The target is a Lon N-terminal domain-containing protein from Verrucomicrobiota, possibly a single domain of it. Its binding site spans the N-terminal loop, a helix and neighboring strands.

Target sequence: MSSVSDLVYPLSLMRMARKLPRLNFTQIETIDIPEPYLGLLVHEGDMTSRLEGYHKKSIRVRCLRSSNDGKSYFREVILETEQEARPAEYGAIEIQLNSLPEEVRKLVVEARQPLGGILNDSRIPYSSSPKAFLSIIPDGPIIEAFGTVEADILYGRSNEISGLNGDCIARIVEILPVLEE

Starting minibinder, 94 residues: VKLLDDEEFDKAGEQFKVLLLKKAMRWLIKYNAENGLGEITEEQEYLLYEYGYLYINKKIQQVKKNNPSYEGLQELYDNFDESDSQKIYDLALQ

Computed backbone of the complex, before any changes:
């Protein structure tokens, strides 16, 4: 990608709708990503399953805000451990509702379960393709989401989920908190 | 028509700001493609977002004064078209 693309869409859109500062990020290569973030970000599988494996806890969605025009569904979320409510991810997602069966759309809009879990439980085939890996300088909204941030940078990714026909199901930005071994 | 109090309206308005910004940016991408205007730089894209917010917020505040309801916001969204997007483009990039 030789020119401008919005690598942090839809988070950028949702931040601008709140008049928040421009997200301060840099696109990085996988060699620049330390563990444990490398294993959690660099894959084509289900992010929620990876986070559950890492934390050894079930992960639930806490929806901070959403917008829905009947075709596109936007939400900004924290993924957190179920009992402790410990943040495991902060992010934003745009889901193409018209790419999903009606019964699945209802589950998505309820915002109780992470998208990957919904797709898997509904047996909807999809592929996940990371579009960019990011280092992010945390700012107010990110610090509020994670409670405290004891690092100068965080790691995240821009990802796309597609159906078997290649149509986009979702565009996602996912930012990980500071993780201890 | 159910009128919303200020807090209810502002919450609904925030949801519509996301939808309206998406609509504006869709028109601008289409406009550039159809007119061969080249690729927008990162700086230009953020200017479009910034002026898009200002323009849209002004429109939402007009709805707040005249018809503070979900129906008022939906009407703004439905009537938002390429002339609005063109105004955003002119403000941001000339």
């Amino acid at each position: 990608m030789s020119s401008v693309s919005d690598l942090v869409y839809p988070l950028s859109l949702m931040r601008m709708a709140r008049k928040l500062p421009r997200l301060n990020f840099t696109q990085i290569e996988t060699i620049d990503i330390p563990e444990p973030y490398l294993g959690l970000l660099v894959h084509e599988g289900d992010m929620t399953s990876r986070l559950e494996g890492y934390h050894k806890k079930s992960i639930r969605v806490r929806c901070l805000r959403s917008s829905n025009d009947g075709k596109s569904y936007f939400r900004e979320v924290i993924l957190e451990t179920e009992q402790e409510a410990r943040p495991a991810e902060y992010g934003a997602i745009e889901i193409q509702l018209n790419s999903l069966p009606e019964e699945v759309r209802k589950l998505v809009v309820e915002a109780r379960q992470p998208l990957g879990g919904i797709l898997n439980d509904s047996r909807i085939p999809y592929s996940s393709s990371p579009k960019a890996f990011l280092s992010i300088i945390p700012d107010g909204p990110i610090i509020e989401a994670f409670g405290t941030v004891e690092a100068d940078i965080l790691y995240g990714r821009s990802n796309e989920i597609s159906g078997l026909n290649g149509d986009c199901i979702a565009r996602i930005v996912e930012i990980l908190p500071v993780l201890e071994e | 028509v159910k009128l919303l109090d200020d807090e209810e309206f502002d919450k609904a308005g925030e949801q519509f700001k996301v939808l309206l910004l998406k609509k504006a940016m869709r028109w601008l991408i289409k406009y550039n493609a159809e007119n061969g205007l080249g690729e927008i730089t990162e700086e230009q894209e953020y200017l479009l977002y910034e002026y898009g917010y200002l323009y849209i917020n002004k429109k939402i505040q007009q709805v707040k004064k005249n018809n503070p309801s979900y129906e008022g916001l939906q009407e703004l969204y439905d009537n938002f078209d390429e002339s609005d997007s063109q105004k955003i483009y002119d403000l941001a990039l000339q």

All structures and binding outcomes here are computed, and none comes from an experiment.

The binder's first helix lies against the target's helix and strands, while its second meets that helix and the N-terminal loop. Each trial mutates the incumbent, the best design so far, and is compared with it.

Trial 1 makes E43M, E45N and Y46M in the second helix. E43 grazes target R22, E45 lies against target V4 near the like-charged D6, and Y46 rests on target M16 and R22. Predicted affinity decreases sharply. The variant cannot be placed reliably, so contacts offer no explanation.

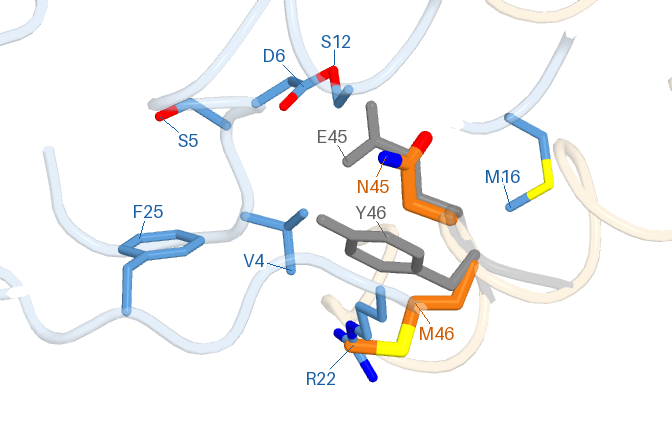
E45N and Y46M overlaid on the incumbent's pose near target V4, D6, M16 and R22, with old side chains gray, new ones orange and target residues blue. Each close-up shows one of several predicted models, with close polar atoms joined by dashes; the description keeps to bonds found in a majority of the models.

Trial 2 makes L19H in the first helix, where leucine covers target S67, N68, D69 and F74. The mutation is expected to reduce affinity greatly. Histidine keeps these neighbors and hydrogen-bonds to S67 and D69, while binder V18 loses target S67. The new bonds probably fail to repay the cost of burying a polar ring beside F74.

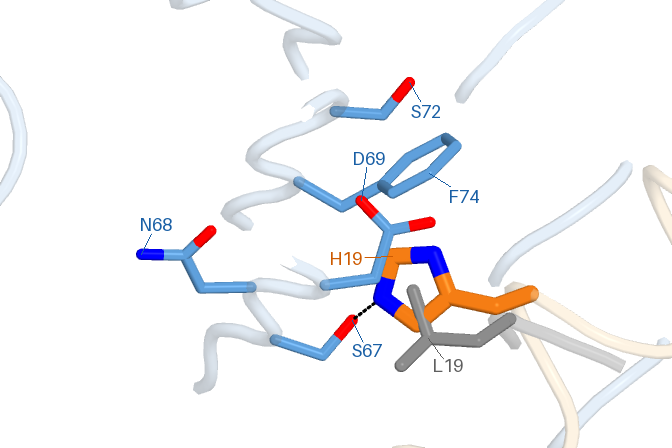
L19H beside target S67, N68, D69 and F74.

Trial 3 combines V18A, L21F and E39D. In the first helix, V18 touches target A17, S67 and F74, and L21 touches target L13 and M16; loop residue E39 brushes target S3. The variant is far inferior by the score and has no dependable pose. Alanine may leave a cavity, or phenylalanine may crowd the target helix.

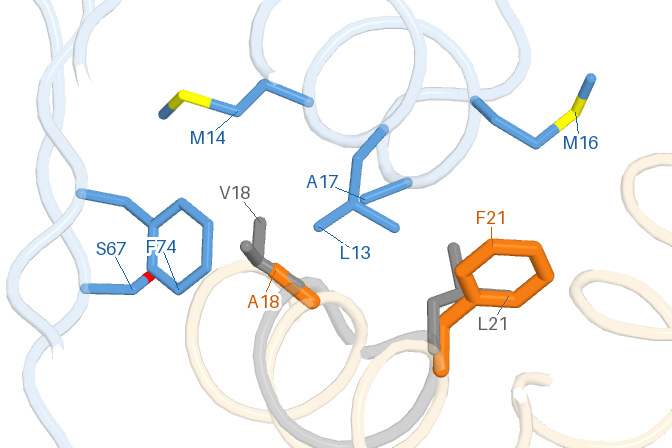
V18A and L21F overlaid on the incumbent's pose near target L13, M16, A17 and F74.

Trial 4 introduces E45Y, Y46F and E50R along the second helix. E45 adjoins target V4 and D6, Y46 contacts target M16 and R22, and E50 just reaches M16. Predicted affinity decreases steeply. With the binding geometry unresolved, the loss cannot be assigned to the missing hydroxyl, added bulk or altered charge.

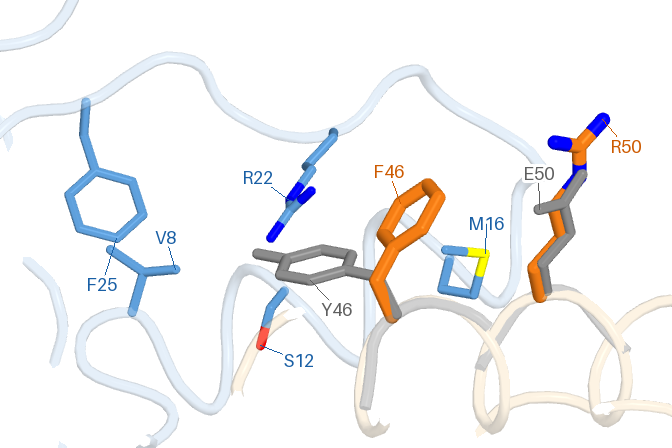
Y46F and E50R overlaid on the incumbent's pose near target S12, M16 and R22.

Trial 5 makes L19K, L21Y and Y46D. L19 covers the patch around target F74, while L21 and Y46 share target M16. Together the mutations are expected to reduce affinity severely, and no trustworthy pose emerges. Burying lysine is costly, which fits a preference for nonpolar residues at position 19, although the other mutations may contribute.

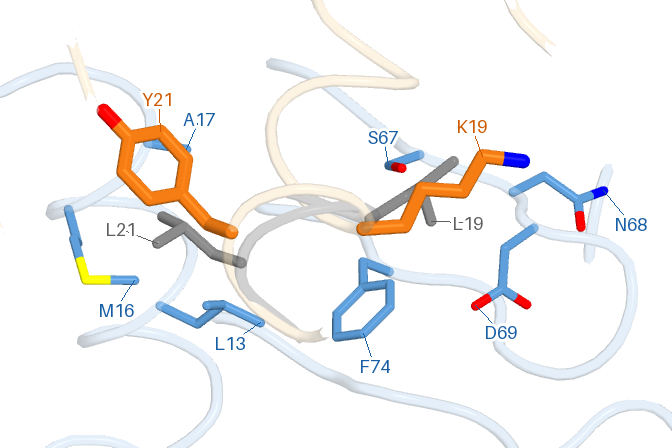
L19K and L21Y with target L13, M16, D69 and F74.

Trial 6 brings V18L, E42K and Y49F. V18 sits between target A17 and F74; in the second helix, E42 touches target V4, and Y49 hydrogen-bonds to target D6 while contacting L13 and M16. By the score, this variant is much inferior. Its placement is uncertain, so crowding at position 18 and a lost hydrogen bond are only possible causes. The starting design remains the incumbent.

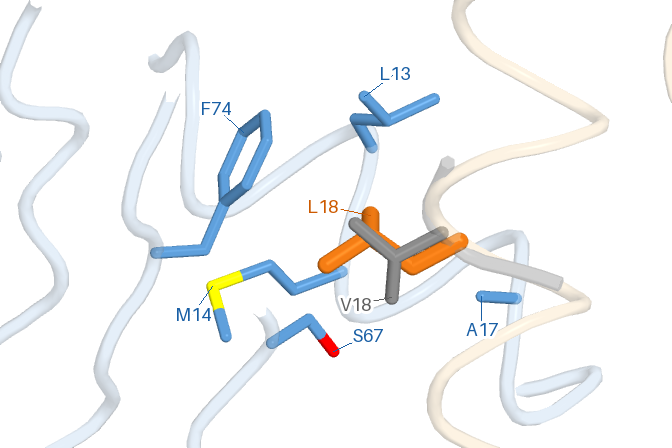
V18L among target L13, M14, A17, S67 and F74.

Trial 7 makes K17M, R26E and E43K. In the first helix, K17 touches target A17 and R26 has no lasting partner; E43 grazes target R22. Predicted affinity increases, and the variant becomes the incumbent. M17 stays on A17, E26 brushes target M1, and K43 makes no steady contact. Binder Y77 gains packing against target D69, while binder Y53 loses target M16. Methionine may suit the nonpolar alanine, but its contribution is not isolated.

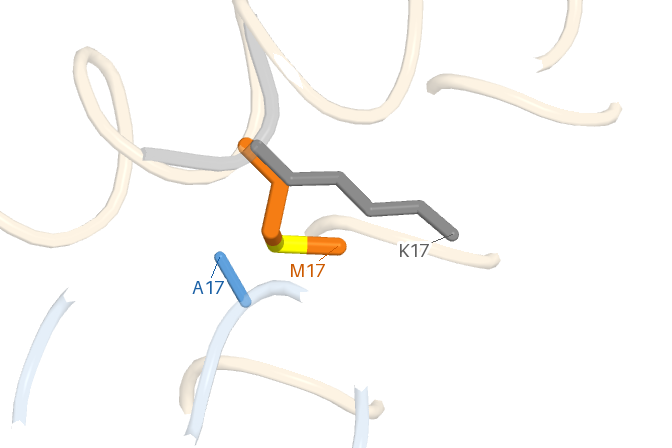
K17M beside target A17.

Trial 8 combines M17E, I29A and E45Y. M17 touches target A17, first-helix I29 touches target M1 and S2, and E45 lies near target D6. Predicted affinity is essentially unchanged, so the incumbent stays. E17 retains A17, A29 retains only M1, and Y45 contacts target M1, V4 and D6, hydrogen-bonding to the last. Binder L28, I40 and L48 also meet M1. Gains may offset losses, or these positions may simply be tolerant.

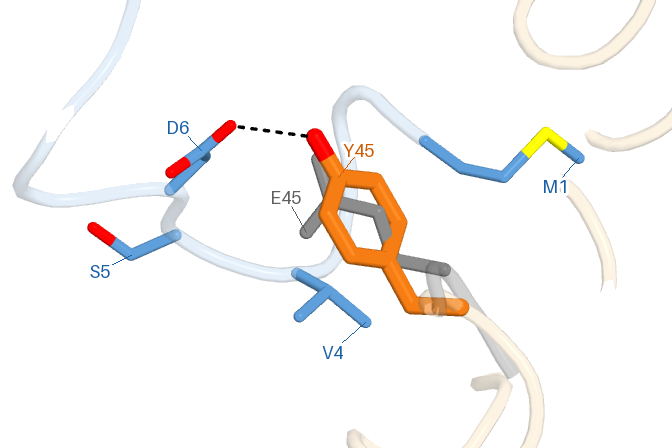
E45Y with target M1, V4 and D6.

Trial 9 makes Y46R and Y77F. Y46 rests against target R22, and Y77, in the third helix, touches and hydrogen-bonds to target D69. The variant is comparable by the score and is not retained. Both new side chains keep their packing partners. This suggests that the hydroxyl at 77 is dispensable and that arginine's long chain can stand in for the ring at 46.

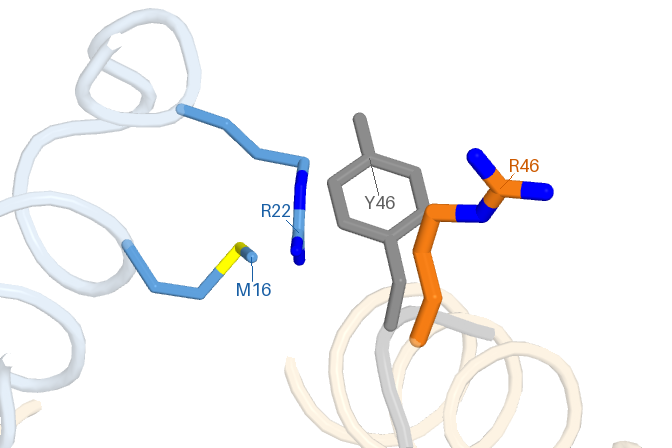
Y46R beside target M16 and R22.

Trial 10 introduces Q15R, E45G and E50R. First-helix Q15 makes a backbone hydrogen bond with target S67, E45 neighbors target D6, and E50 forms a salt bridge with target K19. Predicted affinity holds about level, leaving the incumbent in place. R15 preserves the bond, G45 has no stable contact, and R50 skims target M16. Elsewhere, binder K22 trades a hydrogen bond with target S72 for one with Y9, and binder M25 and I29 reach target V4. These adjustments may compensate for the lost salt bridge.

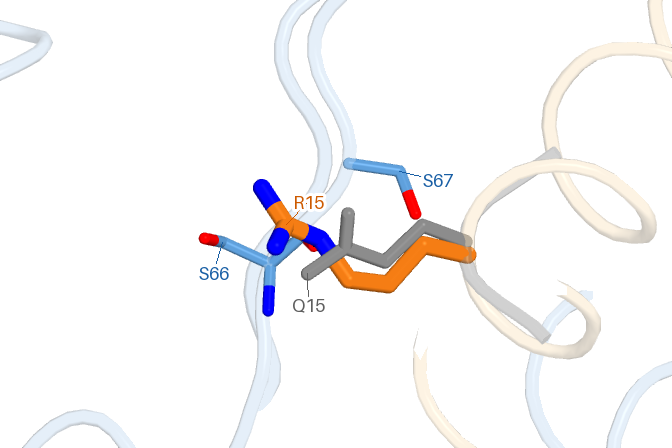
Q15R beside target S66 and S67.

Trial 11 makes E42L and K43E, the latter restoring the starting residue. E42 only brushes target R22, and K43 lacks a steady partner. The pair is expected to enhance affinity and is carried forward. L42 lies against target D6, E43 forms a salt bridge with R22, and binder Y46 gains a hydrogen bond to D6 and contact with target S12. Moving the acid one position along the helix plausibly aims it better at the arginine, though leucine may also help.

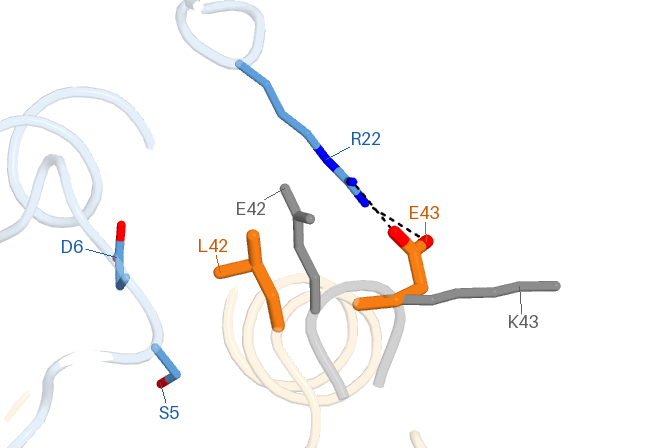
E42L and K43E with target S5, D6 and R22.

Trial 12 makes M25L, at a first-helix position with no persistent target contact. The variant is superior by the score and becomes the incumbent. L25 touches target S2, while binder Y46 loses its hydrogen bond to target D6. Leucine is less flexible than methionine and may offer the target's N-terminal loop a firmer surface.

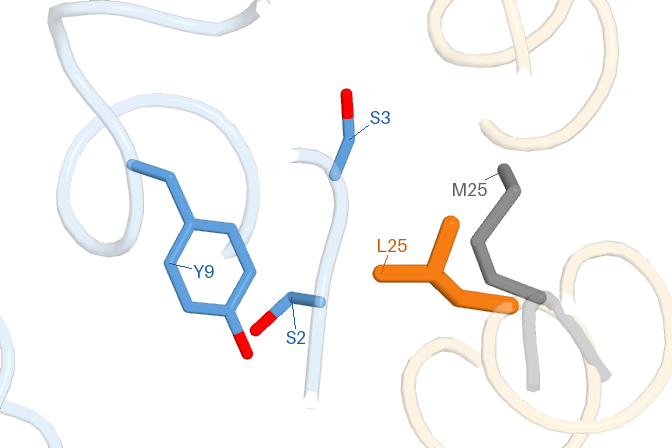
M25L near target S2, S3 and Y9.

Trial 13 pairs E45Y with Y46D. E45 now hydrogen-bonds to target S3 and touches D6, while Y46 contacts target S12 and R22. Predicted affinity decreases, and the incumbent stands. In a shifted pose, Y45 meets target S12, M16 and R22, and D46 forms a salt bridge with R22. Binder V18 and Y49 both lose target L13, and that nonpolar packing probably outweighs the new charge pair.

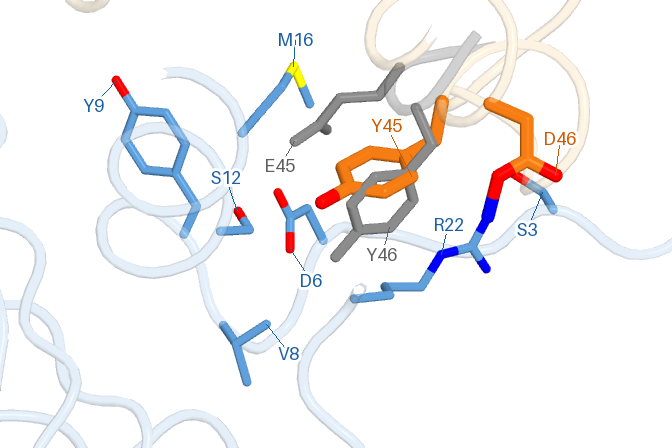
E45Y and Y46D with target S3, D6, S12, M16 and R22.

Trial 14 makes Q15D and I29S. Q15 has its backbone hydrogen bond with target S67, and I29 touches target M1 and S2. Expected affinity is about the same, and neither mutation is kept. D15 preserves the bond, S29 retains M1, and binder I40 gains a backbone hydrogen bond with target S3. Reliance on the backbone likely explains why position 15 accepts either charge.

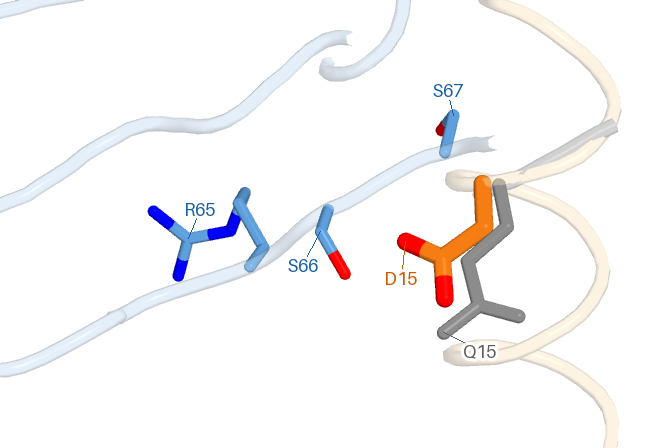
Q15D beside target R65, S66 and S67.

Trial 15 combines E45Y, Y46D and L54K. E45 contacts target S3 and D6, Y46 contacts target S12 and R22, and second-helix L54 has no regular target partner. The variant is inferior by the score. Y45 touches target M16, D46 pairs with R22, and K54 remains unengaged. Binder Y49 gains target K19, but it and V18 again lose target L13, suggesting the same cause as in trial 13.

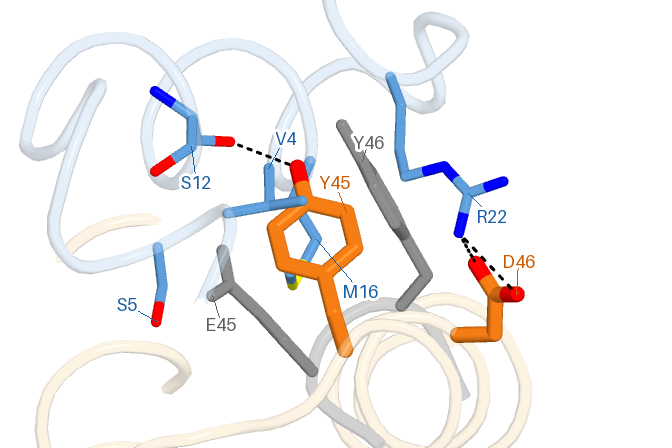
E45Y and Y46D near target S12, M16 and R22, with the incumbent overlaid on the variant's pose.

The best design overall comes from trial 12 and differs from the start by K17M, M25L, R26E and E42L. Its predicted affinity is far higher than the start's, and its interface is modelled with confidence.

Final sequence: VKLLDDEEFDKAGEQFMVLLLKKALEWLIKYNAENGLGEITLEQEYLLYEYGYLYINKKIQQVKKNNPSYEGLQELYDNFDESDSQKIYDLALQ

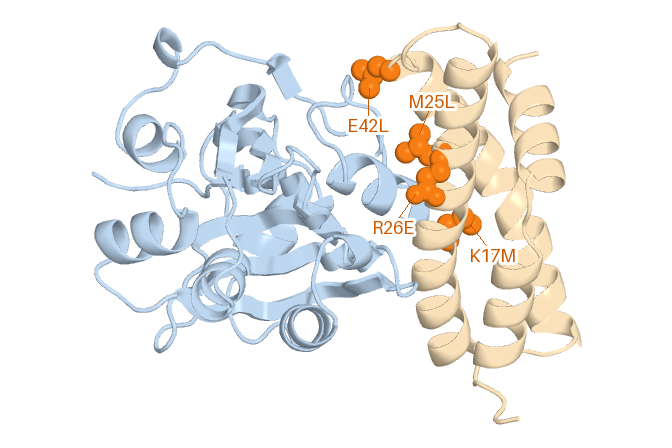
The final complex, with the target pale blue, the binder pale orange and side chains that differ from the start as orange spheres.

Against this target, the predictions favor a nonpolar core in which binder V18, L19, L21 and Y49 cover target L13, M14, M16, A17 and F74. The case for leucine at 19 is the most direct, since the others change only in combination. Around this core, the favored design pairs binder K22 with target E94, and binder E43 and E50 with target R22. Leucine is preferred to methionine at binder position 25, while M17, E26 and L42 are supported only as members of groups. Position 46 appears to suit a long side chain such as tyrosine or arginine, and positions 15, 29 and 77 tolerate the replacements tried. The predictions disfavor polar or charged residues at 19, combinations that resize 18 or 21 or put aspartate at 46, and new polar bonds gained at the expense of packing against target L13.